# Shaping a helical minibinder against the CyaB peptidase domain

How does a binder cover hydrophobic side chains when charged groups and exposed backbone lie right beside them? This site on the peptidase C39 domain of CyaB, the cyclolysin secretion/processing ATP-binding protein of Bordetella pertussis, poses that problem.

Target sequence: QCASVPDSGLLCLVMLARYHGLAADPEQLRHEFAEQAFCSETIQLAARRVGLKVRRHRPAPARLPRAPLPAIALDRQGGYFVLARFEPGADQAVLIQRPGQAPARLGQAEFEALWAGELLLC

Starting 86-residue binder: GEEESLRRHLRLERELDRALEEYAEAAARHAEAQAESDGSEESRERVARTFDEEIEAFVRLMKAWDRWIEDRLKREEEERRRREAA

A model of the two together, with the target as the first chain:
Amino acid sequence: QCASVPDSGLLCLVMLARYHGLAADPEQLRHEFAEQAFCSETIQLAARRVGLKVRRHRPAPARLPRAPLPAIALDRQGGYFVLARFEPGADQAVLIQRPGQAPARLGQAEFEALWAGELLLC
Amino acid sequence: GEEESLRRHLRLERELDRALEEYAEAAARHAEAQAESDGSEESRERVARTFDEEIEAFVRLMKAWDRWIEDRLKREEEERRRREAA
């Protein structure tokens, strides 16, 4: 069942669609998918609507540095955030972004504590 | 040389820091617009405008990050080669 953290999935989707040069309007999508939480399934349906192919994945942590980024990631509280980039090196710090919040650079332990293990790849 | 490489590194680091700050500021304006929105068309338009600005800052941040990472990897390779030559 979709998590009910408001708007985070929708805003992450719009951010990624616009990053890829696609037209995406959050109010239009909210209206078209009215009363649905933007969980992973709804994110995939809405992505298709705007021309973005999104696949759900539960990759092993060791494979994360190879993932096509930026991607949408599920947090443990049922919200979504943008997994933007990995910093190369021993620490492999992670740059994440939540719409409406300052970007964050997380260490591996912090990221693993945040991330629920699901990634939406574009 | 080493002076040019250091100067480039410092410039790219300043550009990345600025991009991080610009994103944080744009994200804060978007968050403020969301918090103040009363559902009116004017308030919804402000939310949309601030989100557009946040997305533009996101794109600029990704580019600044990529340039900084590319330079860091190049510097690390050059340093490795110098150690091997000595």

All structures and binding outcomes here are computed, and none has been measured. Each variant is built from, and compared with, the best design so far, called the reference.

## Trp68→Arg

Binder Trp68, on helix 2, rests against target Glu87. True or false: Trp68→Arg changes binding very little.

False; predicted binding improves, and this variant becomes the reference. Arg68 forms a salt bridge with Glu87, although it also approaches the target's positive Arg105. The gain may come from the charge pair or simply from removing the bulky indole.

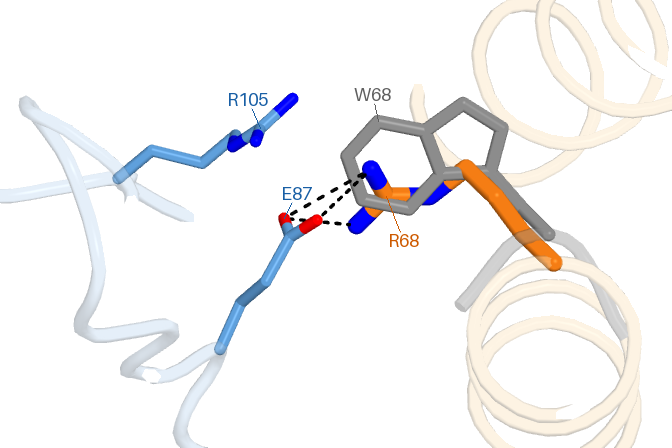
Trp68→Arg beside target Glu87 and Arg105, with the old side chain gray, the new one orange and target residues blue. In every panel, a dashed line is a polar contact in that particular model; the discussion ignores those that don't recur across predictions.

## Ala27→Thr

Binder Ala27, on helix 1, meets the target loop at Gly100 and Gln101. How would Ala27→Thr change engagement?

Predicted engagement weakens greatly. Thr27 touches target Gln101 and Ala102, while binder Leu20 and Ala24 lose their loop contacts. The branched side chain probably needs more room than this close approach allows.

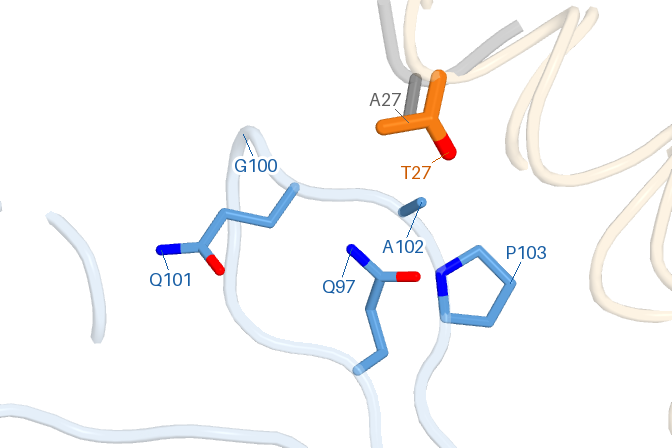
Ala27→Thr with target Gln97 and the loop from Gly100 to Pro103.

## Arg68→Tyr

Binder Arg68 pairs with target Glu87. Is Arg68→Tyr a favourable change?

It is predicted to be neutral, so arginine stays. Tyr68 makes no steady target contact, which suggests that the salt bridge is dispensable and that the earlier gain owes more to removing tryptophan.

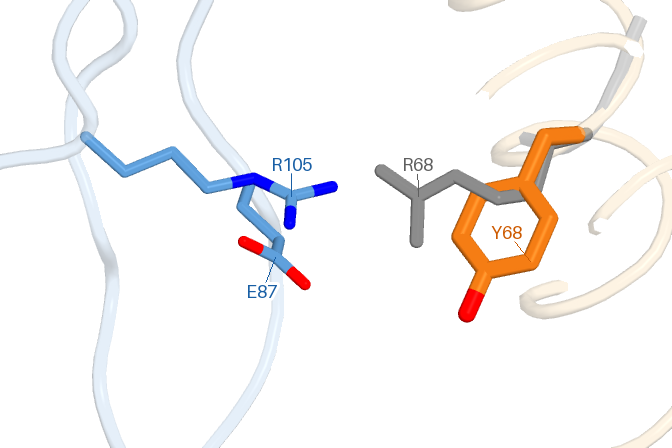
Arg68→Tyr near target Glu87 and Arg105.

## Trp65→Asn

Binder Trp65, on helix 2, lies across the target's strand residues Arg85, Glu87, Leu95 and Arg105. True or false: Trp65→Asn makes little difference.

False; computed binding deteriorates sharply. Of those partners, Asn65 keeps only Arg85. In this reference, a small amide apparently cannot replace the broad ring.

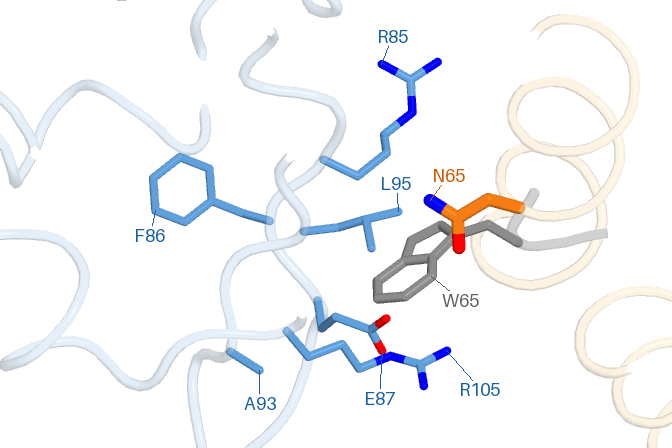
Trp65→Asn with target Arg85, Glu87, Leu95 and Arg105.

## Met62→Val

Binder Met62, on helix 2, touches target Tyr19, Ala84 and Arg85. What would Met62→Val do to engagement?

Modelled engagement is about the same, and methionine stays. Val62 reaches only Tyr19, but new hydrogen bonds from binder Tyr23 and Trp65 to the target backbone may compensate.

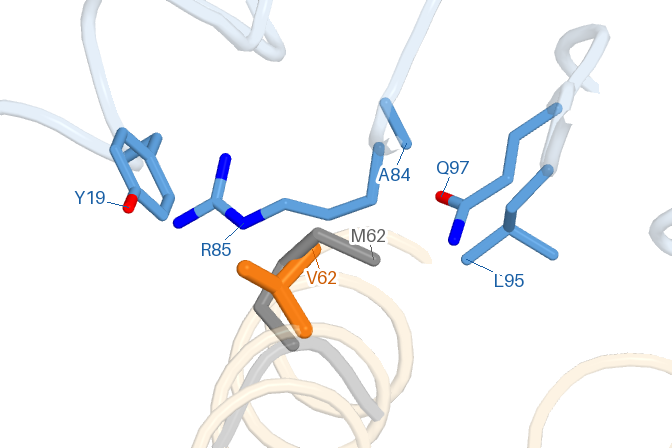
Met62→Val beside target Tyr19, Ala84 and Arg85.

## Ile69→His

Binder Ile69, on helix 2, leans on target Glu87. Could Ile69→His be favourable for binding?

No, the prediction is strongly unfavourable. His69 hydrogen-bonds to Glu87, yet binder Ala24 and Ala27 lose their hold on the target loop. Accommodating the polar ring may disturb the fit of the other helix.

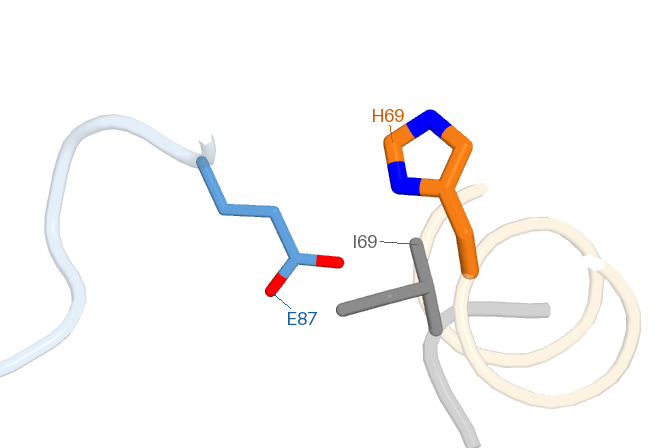
Ile69→His next to target Glu87.

## Met62→Arg

Binder Met62 offers an uncharged chain to target Tyr19, Ala84 and Arg85. True or false: Met62→Arg hardly alters binding.

False; predicted binding is far weaker. Arg62 keeps Tyr19 and hydrogen-bonds to the backbone of target Leu69 and Ala84, but sits near positive Arg85. Binder Arg72 also loses its salt bridge to target Glu87. Repulsion and the cost of burying a charge plausibly outweigh the new bonds.

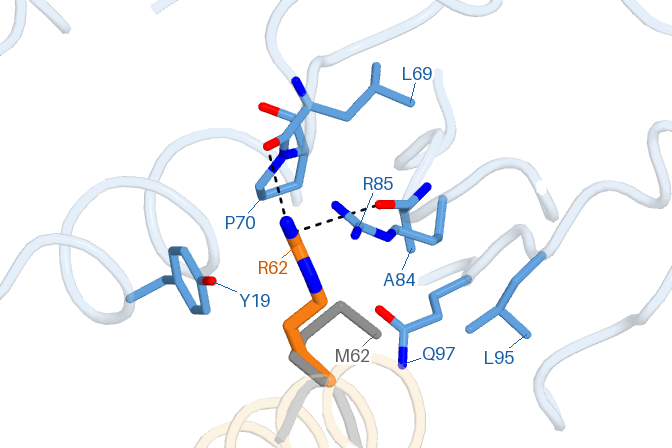
Met62→Arg among target Tyr19, Leu69, Ala84 and Arg85.

## Trp65→Arg

Binder Trp65 covers target Leu95 and its charged neighbours. How would Trp65→Arg affect engagement?

Computed engagement falls steeply. Arg65 hydrogen-bonds instead to target Tyr19 and the backbone of target Leu69 and Ala84. The binder shifts, and its Ala24 and Ala27 leave the loop, suggesting that the new bonds come at the expense of the wider fit.

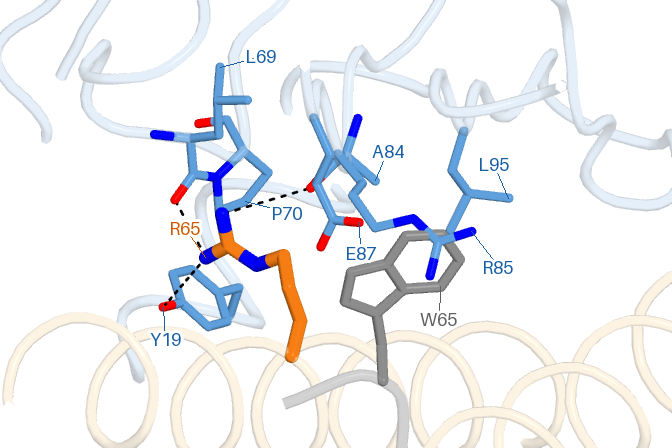
Trp65→Arg with target Tyr19, Leu69, Ala84 and Leu95.

## His30→Thr

Binder His30, on helix 1, only grazes target Leu11 and Gly100. Would His30→Thr favour binding?

No, it is predicted to be unfavourable. Thr30 has no lasting target contact, binder Ala31 loses target Gly100, and binder Phe51 loses target Leu11 and Pro26. Histidine may support these neighbours, since its own slight contacts explain little.

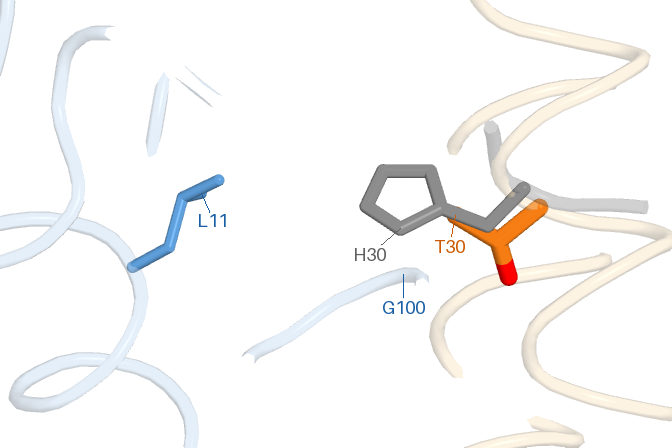
His30→Thr near target Leu11 and Gly100.

## Met62→Leu

Binder Met62 fits an unbranched chain against target Tyr19, Ala84 and Arg85. True or false: Met62→Leu leaves binding much as it is.

False; modelled binding deteriorates. Leu62 keeps those partners and adds target Pro70, but binder Ala24 and Ala27 lose the loop. Leucine branches farther from the backbone than valine and is less flexible than methionine, so it may prop the binder away.

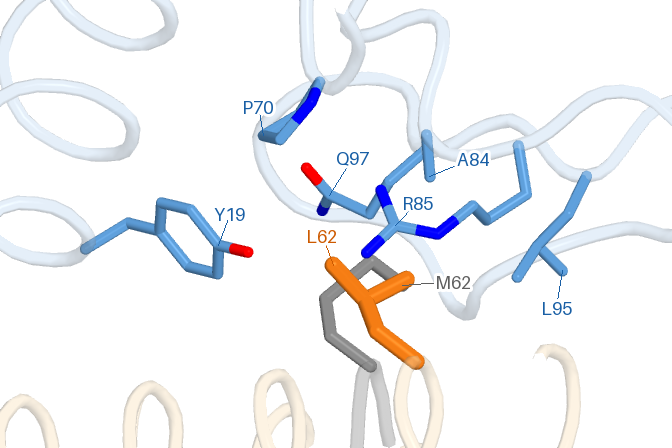
Met62→Leu with target Tyr19, Pro70, Ala84 and Arg85.

## Val59→Ile

Binder Val59, on helix 2, contacts target Tyr19. How does engagement respond to Val59→Ile?

It strengthens in the prediction, and Ile59 joins Arg68 in the reference. The partner is still Tyr19, so the extra carbon probably gives a closer fit against its aromatic ring.

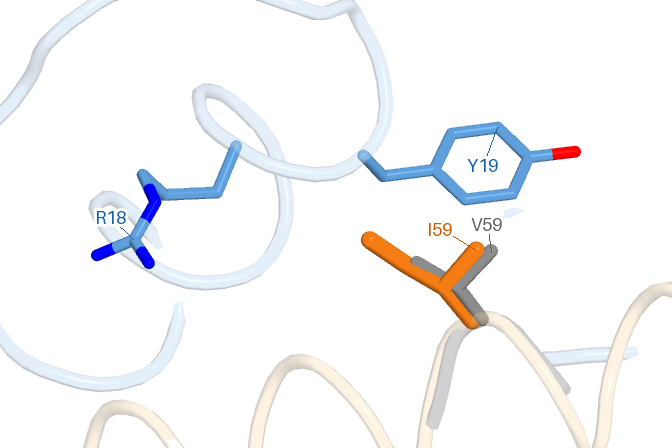
Val59→Ile beside target Arg18 and Tyr19.

## Tyr23→Thr

Binder Tyr23, on helix 1, spans target Met15, Gln97 and Pro103. Is Tyr23→Thr favourable?

Yes, slightly, by prediction, and Thr23 is carried forward. It touches only Pro103, while binder Glu54 gains a hydrogen bond to target Gln97 and binder Phe58 exchanges target Tyr19 and Pro70 for Ala84. The smaller side chain may let helix 2 settle differently.

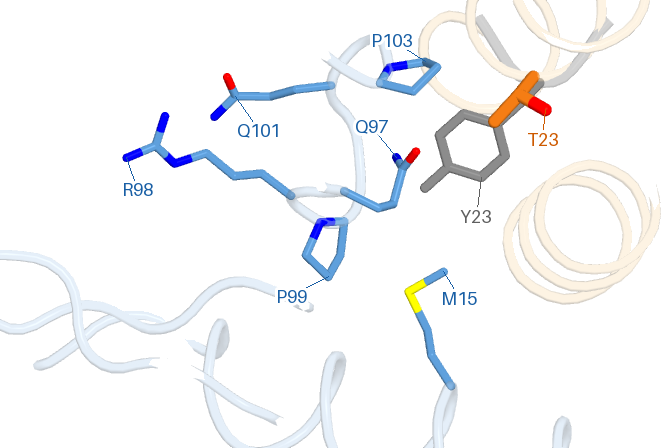
Tyr23→Thr with target Met15, Gln97 and Pro103.

## Ile55→Leu

Binder Ile55, on helix 2, sits against Met15 and Arg18 of a target helix. True or false: Ile55→Leu changes binding very little.

True, according to the prediction, and isoleucine stays. Leu55 keeps both partners, so this patch seems to accept either hydrophobic shape.

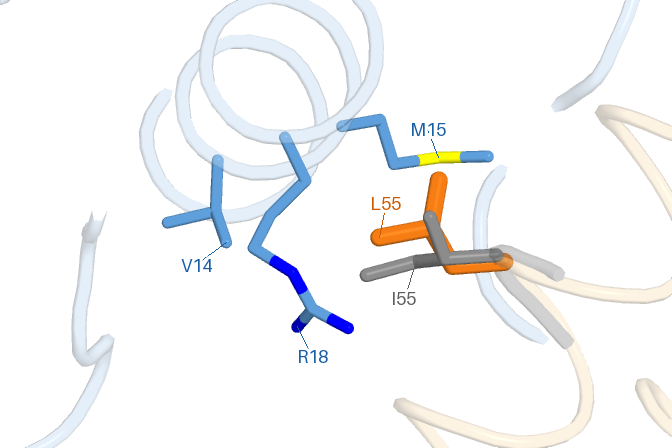
Ile55→Leu beside target Val14, Met15 and Arg18.

## Trp65→Asn with Thr23 and Ile59

Binder Trp65 now covers target Arg85, Phe86, Glu87, Leu95 and Arg105, and hydrogen-bonds to the Phe86 backbone. How would Trp65→Asn change engagement in this reference?

Predicted engagement is essentially unchanged, and tryptophan stays. Asn65 touches only Leu95, so the contacts do not explain the tolerance. The same substitution is very costly in the earlier reference; Ile59 and Thr23 may lessen reliance on the ring, though neither can be credited alone.

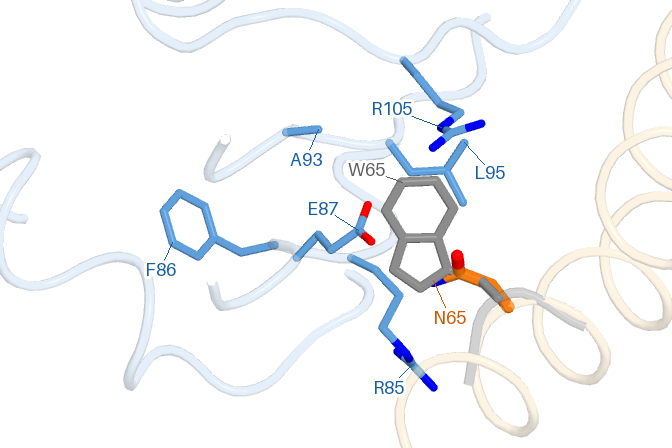
Trp65→Asn among target Arg85, Phe86, Glu87, Leu95 and Arg105.

## Tyr23→Thr, Val59→Ile and Trp68→Arg together

The best design carries these three substitutions. Its predicted binding is far better than that of the start, and its interface is modelled with confidence.

Final sequence: GEEESLRRHLRLERELDRALEETAEAAARHAEAQAESDGSEESRERVARTFDEEIEAFIRLMKAWDRRIEDRLKREEEERRRREAA

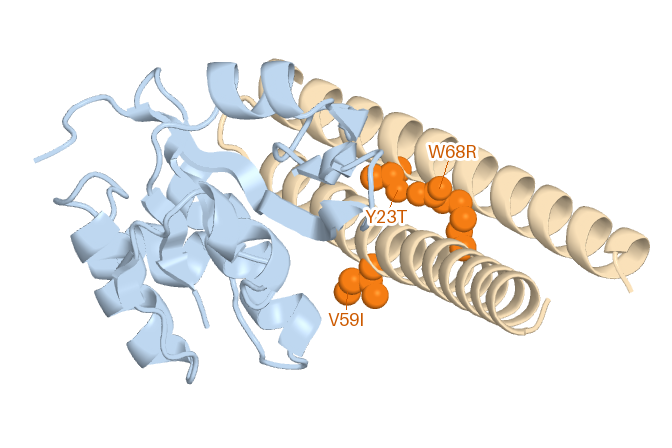
The final complex, with the target pale blue, the binder pale orange and side chains that differ from the start as orange spheres.

## What does this target want from a binder?

The predictions favour a hydrophobic stripe on binder helix 2, where Phe51, Ile55, Phe58, Ile59 and Met62 cover the target surface around Met15, Tyr19 and Ala84. Isoleucine is preferred to valine at binder position 59, while 55 also accepts leucine. Position 62 takes methionine or valine, but fares worse with leucine and far worse with arginine.

Farther along the binder, tryptophan is the safer choice at 65: arginine is disfavoured, and asparagine is tolerated only in the later reference. Isoleucine is preferred to histidine at 69, and either arginine or tyrosine serves in place of tryptophan at 68. Around the stripe, binder Arg44, Asp52, Asp66 and Arg72 pair with target Glu27, Arg18, Arg85 and Glu87 respectively, though no variant substitutes them.

On helix 1, the predictions favour alanine at 27, histidine at 30 and, slightly, threonine at 23. They argue against substitutions that loosen this helix from the target's Gly100–Pro103 loop, even when these add contacts elsewhere.